Target, large ribosomal subunit protein bL25 from Fibrobacterota (possibly one domain of it): MELTKLVATSRVLGKSRDNARLRKAGQIPASYYGKGQENVNISISAADLRKVLAPGKRYTLLDLVIDGKEGNAAVVYNYQKDPLTQEIIHVDFLKIDETTKVKVRVPVKLNGLPVGVKTQGGTFAQQNRYIQLAAAPANIPTVIEMDISSYPAPTTFYAKDLKLAEGVELACTPRVVIFNITAKRGAKASEEA

Starting minibinder, 63 residues: GKYYFFVRFLPLDDDEYLEEIEVYVELNEGESYYDIMEKSVEILEERGYDPDKYLIEFKLEDQ

Predicted structure:
């Protein structure tokens, strides 16, 4: 239920004009493969594919719905662009089984207004809106949420400071900055003191 | 009541085609940082910019 679904249709490989015909009809040829999975040749709506490959969503874990059959967990492994048109001409999907740890980018949602900004006049920046995690598909969170209301200026919050569920590991260095709050004492302190 | 935030969009890269952008974002009572971020992303997208190429920095307007 938490995986983004991507509708795909199986296709017969081997005819290059068929691929050109698919692209003219708004479909992109793709392949689905992995450990213990024979290559499955599919096609996917170009519009749907653009949403999956949008900046910030590119590494999302997917459920490929192939010919109406769900349960094909996958990630985008690779894709090819035409260097002249910048159009995507082919996508590779890698099969993910329930025991394989995968590296995925998970969004970080920060709730609240930190006291460092609200009261102390600090400047807030979220350095990374996504964090790379490693986990089996069943353990991958769709989002990392945290309340930031209590953080003062100055604060630097690192990836290592995140509270991760069991079976979830960082796939980035522990010192990657999630957010920081910078003190702006001179501007506000001198105004009212 | 409403709050106003100065939001700066700082390029993450030395991409010569990306410039700093500064906007004001209105925030209603009960809204949070997440709401500031969503509004900021919408502004960038409406203007044709890619939010993932920017660091988004914000601070409360002077009180």
């Amino acid at each position: 239920m938490e995986l983004t679904k991507l509708v795909a249709t199986s296709r017969v490989l081997g005819k290059s004009r068929d691929n050109a015909r698919l692209r003219k009809a708004g479909q992109i040829p793709a392949s689905y493969y992995g450990k213990g999975q024979e290559n499955v040749n599919i096609s996917i709506s170009a519009a749907d594919l653009r949403k999956v490959l949008a900046p910030g969503k590119r590494y999302t874990l997917l459920d490929l719905v192939i010919d109406g059959k769900e349960g094909n967990a996958a990630v985008v492994y690779n894709y090819q662009k035409d260097p002249l048109t910048q159009e995507i001409i082919h996508v590779d999907f890698l099969k993910i089984d329930e025991t394989t740890k995968v590296k995925v980018r998970v969004p970080v949602k920060l709730n609240g207004l930190p006291v460092g900004v609200k009261t102390q006049g600090g400047t807030f920046a979220q350095q990374n809106r996504y964090i790379q995690l490693a986990a089996a598909p069943a353990n991958i969170p769709t989002v990392i949420e945290m309340d930031i209301s209590s953080y003062p200026a100055p604060t630097t919050f690192y990836a290592k400071d995140l509270k991760l569920a069991e079976g979830v590991e960082l796939a980035c260095t522990p010192r990657v900055v999630i957010f920081n709050i910078t003190a702006k004492r001179g501007a506000k302190a001198s105004e009212e003191a | 009541g409403k709050y106003y935030f100065f939001v700066r969009f700082l390029p993450l890269d030395d991409d010569e085609y990306l410039e700093e952008i500064e906007v004001y974002v209105e925030l209603n009572e009960g809204e949070s940082y997440y709401d500031i971020m969503e509004k900021s992303v919408e502004i960038l997208e409406e203007r044709g910019y890619d939010p993932d190429k920017y660091l988004i920095e914000f601070k409360l307007e002077d009180q």

All structures and binding outcomes here were computed predictions, and none was measured.

## Step 1: S32->M + M37->Q + F58->I + L60->Q

Checked these swaps in silico; they looked like a downgrade, and the starting design remained the incumbent. Binder F58, in strand 3, had packed against target F124 and shared a backbone hydrogen bond with it. Binder S32 had rested on target G112 and binder M37 on target R129, while binder L60 grazed target V117 and K118. The variant could not be placed reliably. Losing the aromatic ring at 58 was a plausible cause, though not an isolated one.

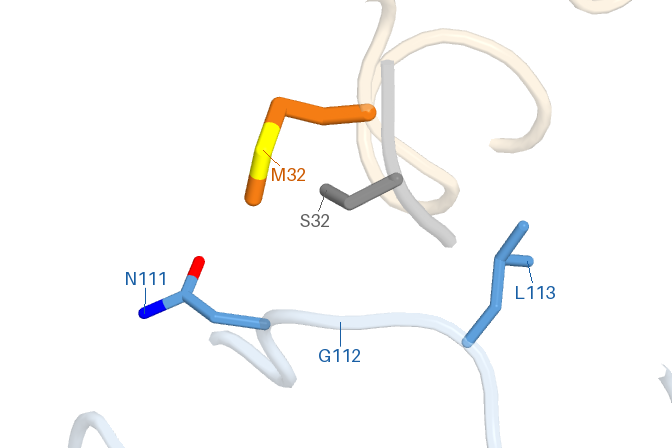
S32->M laid onto the earlier pose near target N111, G112 and L113, with the old side chain gray, the new one orange and target residues blue. Dashes in these pictures mark polar contacts in a single prediction; the text counts only contacts that most of the models share.

## Step 2: E31->L + S32->Q + M37->E + D62->Y

This variant was predicted to bind about as well as the incumbent and was not kept. Binder Q32 added a hydrogen bond to the backbone of target G112, and binder E37 still lay against target R129. The new loop residues at 31 and 62 made no lasting contact. Binder F58 gained target L113 and V117 while binder Y33 lost target I148, so gains and losses may have cancelled.

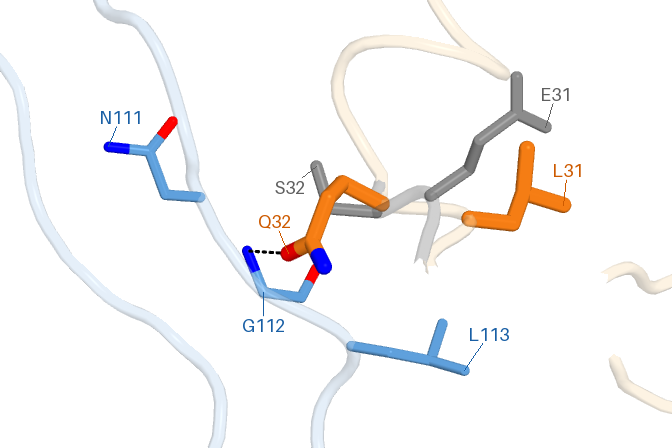
S32->Q and E31->L beside target N111, G112 and L113.

## Step 3: Y34->W + L55->V + E57->K + L60->H

Under these swaps, the modelled interface became weaker, and the incumbent stayed. Binder Y34, in helix 1, had lain against target K109 and hydrogen-bonded backbone to backbone with target L110. In strand 3, binder L55 had met target Q127, and binder E57 had covered target T123 and A125. With both regions altered and no trustworthy pose, no single swap could be blamed.

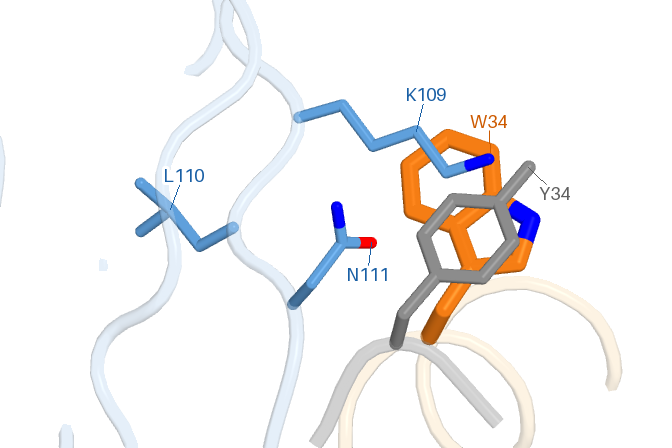
Y34->W beside target K109, L110 and N111.

## Step 4: L27->P + S32->T

Entry for this pair: a predicted regression from the incumbent, discarded. Binder L27 and S32 had contacted target L113 and G112 respectively, and the variant's placement was uncertain. Proline lacks a backbone NH and often disrupts strands, so it may have distorted strand 2, although the threonine could also have contributed.

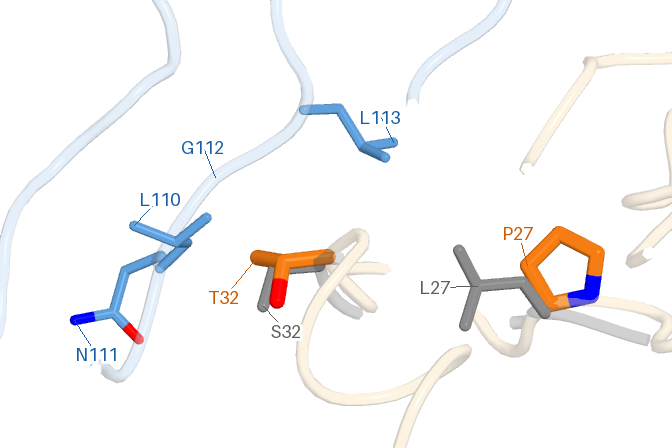
S32->T and L27->P laid onto the earlier pose, with target L110, N111, G112 and L113.

## Step 5: M37->G + D52->M + F58->I + K59->R

This set hurt predicted binding and was dropped. Target R129 had received packing from binder M37 and a salt bridge from binder D52; the swaps removed the first side chain and the second's charge. Binder F58 and K59, which had met target F124 and T123, changed too. No dependable pose emerged, and glycine's tendency to loosen helices offered another possible cause.

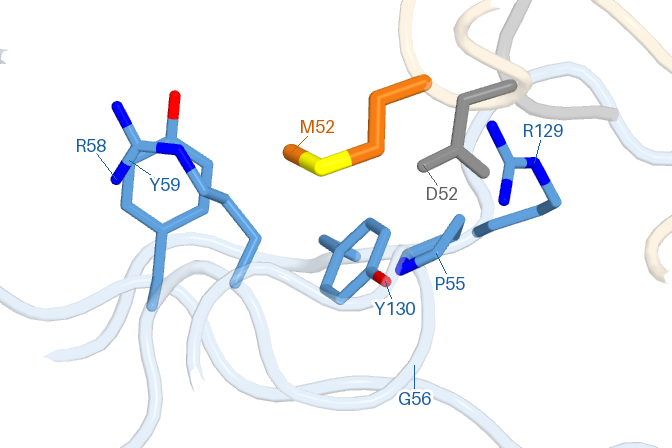
D52->M with target P55, G56, R58, Y59, R129 and Y130.

## Step 6: M37->L

Re: M37->L, the binder was predicted to hold the target much as the incumbent did, so methionine stayed. Leucine packed against target R129 from helix 1, as methionine and glutamate had. This contact apparently accepted several medium-sized side chains.

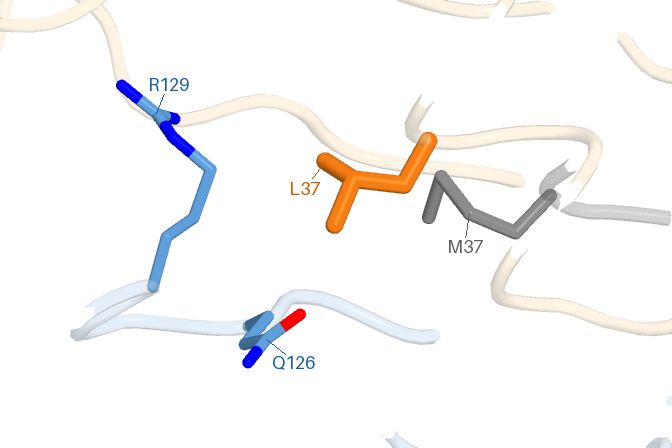
M37->L beside target Q126 and R129.

## Step 7: Y33->H + E57->F

Checked in silico, this pair looked like a downgrade and was set aside. Binder Y33, in helix 1, had sat among target L110, F124, Q126 and I148, hydrogen-bonding to Q126 and, through its backbone, to target G112. The smaller, more polar histidine may have suited that largely hydrophobic patch poorly. However, no pose was convincing, and the new ring at 57, opposite target T123 and A125, was also a suspect.

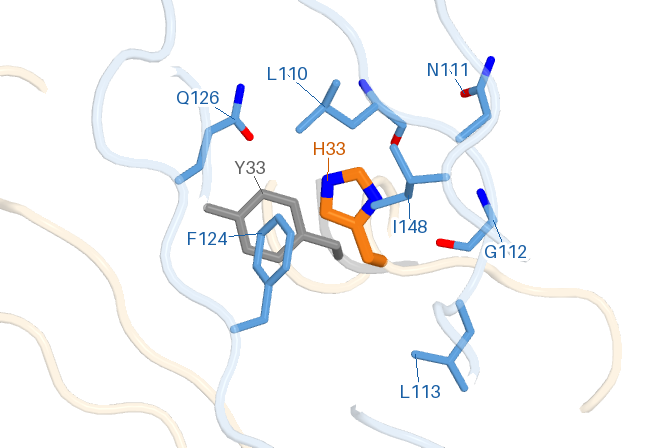
Y33->H among target L110, N111, G112, L113, F124, Q126 and I148.

## Step 8: Y33->M + L55->I

This variant was a far stronger predicted binder and became the incumbent. Binder M33 kept the backbone bond to target G112 and the packing on target F124 and I148. It gave up target L110 and Q126 for target L113 and P114. Binder I55 only brushed target A125 and Q127, where leucine had packed on Q127.

Elsewhere, binder Y3 reached target L113 and binder F5 reached target V117, while binder K59 left target T123. Flexible, nonpolar methionine may have let the binder settle against the target's hydrophobic loop, but neither swap was tested alone.

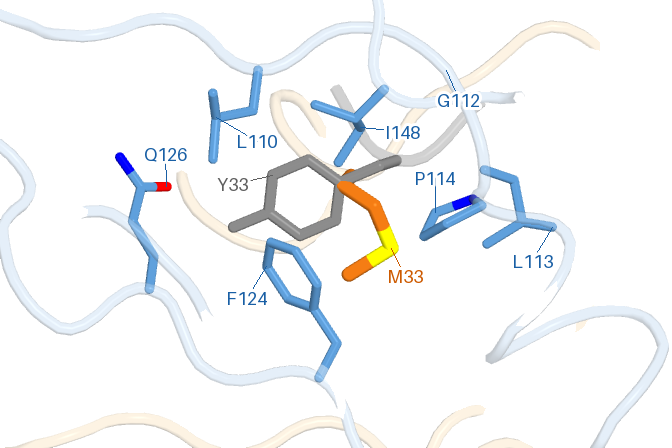
Y33->M among target L110, G112, L113, P114, F124, Q126 and I148.

## Step 9: S32->T + M33->Y + V41->E + F58->L

With these swaps, the computed interface became far weaker, and the incumbent stood. Binder M33 and F58 had both packed on target F124, so that ring's partners changed together. Binder S32 had lain against target N111 and G112, and binder V41 against target R129. Disturbed packing around target F124 was a reasonable guess, but there was no reliable pose to confirm it.

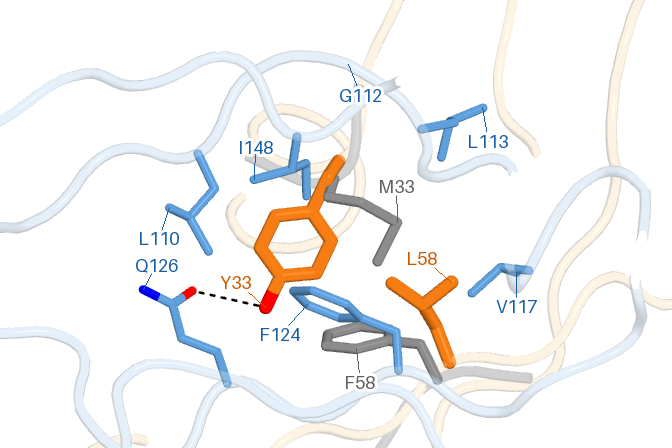
M33->Y and F58->L with target L110, G112, L113, V117, F124, Q126 and I148.

## Step 10: Y4->L + V23->T + N28->Y + Y54->F

Entry for this set: a predicted improvement, carried forward as the incumbent. Binder positions 4, 23 and 54 lay in strands and 28 in a loop, and none touched the target consistently before or after. Binder Y3 gained packing on target K118. The swaps may have adjusted the binder's own sheet, but their contacts did not explain the gain.

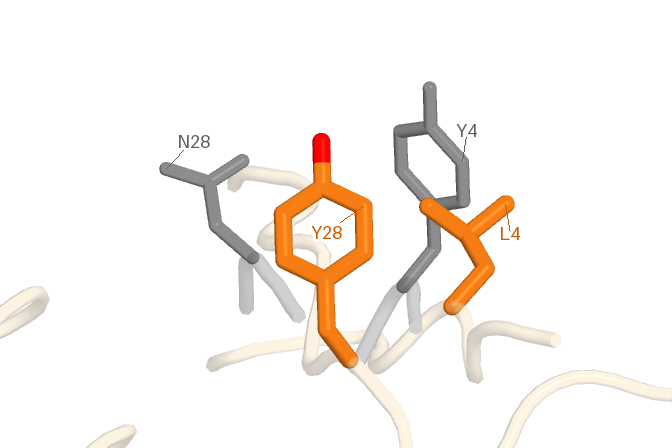
Y4->L and N28->Y, with no target residue near enough to draw.

## Step 11: M37->Y + P51->D + I55->N + I56->V

This combination hurt predicted binding badly and was rejected. Binder Y37 kept the packing on target R129 and added a hydrogen bond, and binder D51 formed a salt bridge to the same arginine, which proline had only grazed. Binder positions 55 and 56 stayed in faint contact around target Q127 and Q126. The contacts did not account for the loss. Removing a loop proline and placing asparagine in a strand may have cost more than the polar bonds returned.

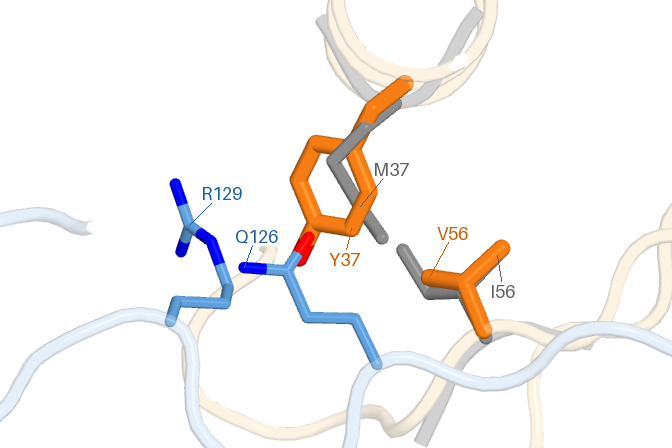
M37->Y and I56->V beside target Q126 and R129.

## Step 12: E57->R

Re: E57->R, modelled binding was about the same as the incumbent's, and glutamate stayed. Both side chains leaned on target T123 from strand 3. Since reversing the charge mattered little, that contact probably did not depend on it.

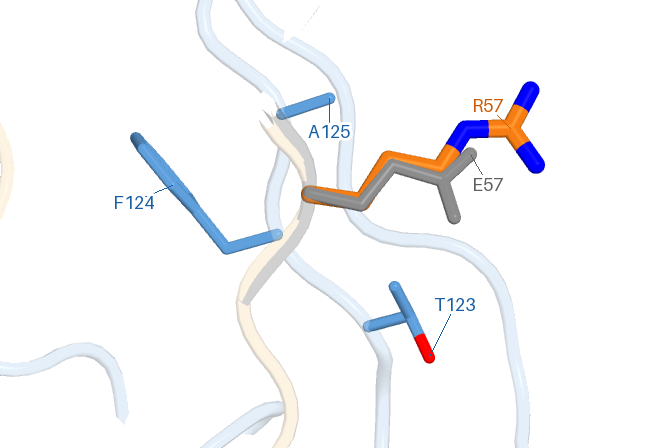
E57->R near target T123, F124 and A125, with the old binder laid onto the new pose.

## Step 13: E19->R

Checked E19->R in silico; it looked like a wash and was not kept. This binder loop position had no persistent target contact with either charge. Binder V41 picked up packing on target R129, without evident benefit.

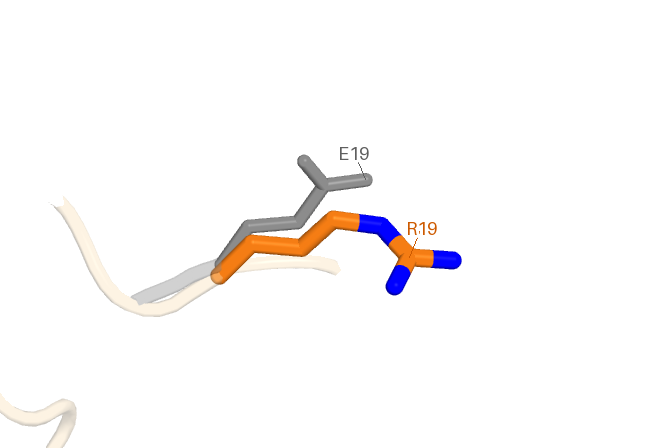
E19->R with the old binder laid onto the new pose and no target residue near enough to draw.

## Step 14: L27->M

As a variant of the incumbent, L27->M was a stronger predicted binder and replaced it. Binder L27, in strand 2, had touched target L113 in the starting design but no longer did so steadily. Methionine restored the contact, probably through its longer reach, joining binder Y3, F5 and M33 around that leucine. Binder V41 also gained target R129, and binder Y3 lost target K118.

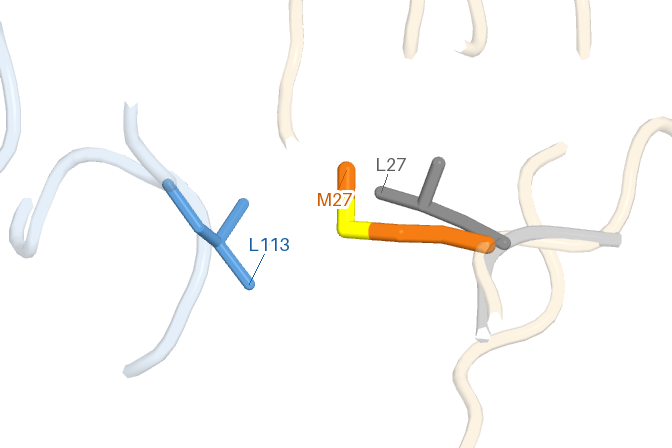
L27->M beside target L113, with the old binder laid onto the new pose.

## Step 15: S32->Y + M33->Y + M37->Y + I55->L

Under these swaps, the predicted interface became far weaker, and the incumbent was retained. Binder S32 and M33 had fitted against the target stretch from N111 to P114, while binder M37 and I55 met target R129 and Q127 respectively. The variant found no credible placement. Several bulky rings in and beside helix 1 may have crowded the interface, although tyrosine at 33 had been accommodated in the starting design.

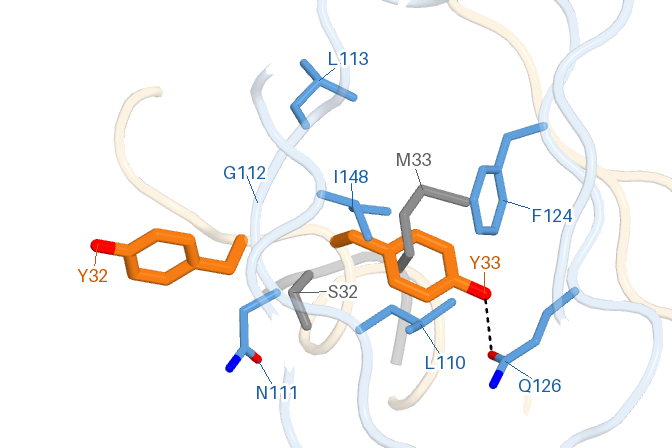
M33->Y and S32->Y with target L110, N111, G112, L113, F124, Q126 and I148.

## Final design

The best design came from step 14: GKYLFFVRFLPLDDDEYLEEIETYVEMYEGESMYDIMEKSVEILEERGYDPDKFIIEFKLEDQ

It carried Y4->L + V23->T + L27->M + N28->Y + Y33->M + Y54->F + L55->I. Its predicted binding was far better than the start's, and its interface was modelled with confidence.

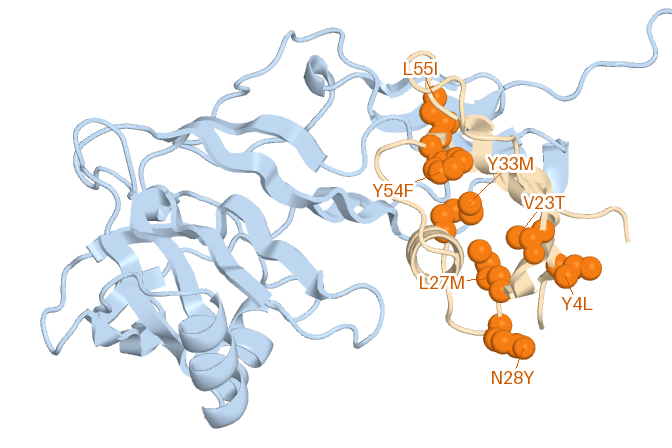
The final complex, with the target pale blue, the binder pale orange and side chains that differ from the start as orange spheres.

## What the target wanted

The predictions favored hydrophobic cover for target L113, supplied by binder Y3, F5, M27 and M33. Long, flexible methionine was favored at 27 in a single swap, and at 33 together with L55->I. Binder M33 and the aromatic F58 packed on target F124. Backbone hydrogen bonds from binder positions 33, 34 and 58 to target G112, L110 and F124 were present at both start and finish, as was binder Y34's packing on target K109.

Around target R129, the favored design offered acidic D52 and nonpolar M37 and V41. Binder position 37 also accepted leucine, and position 57 accepted either charge. Swaps away from the interface helped as a group.

The predictions disfavored variants that replaced binder F58 with an aliphatic residue, put histidine at 33 or restored tyrosine there, placed proline at 27, or put glycine or tyrosine at 37. Each of these came with other swaps, so the warnings were tentative. Extra polar bonds to target R129 did not guarantee better predicted binding.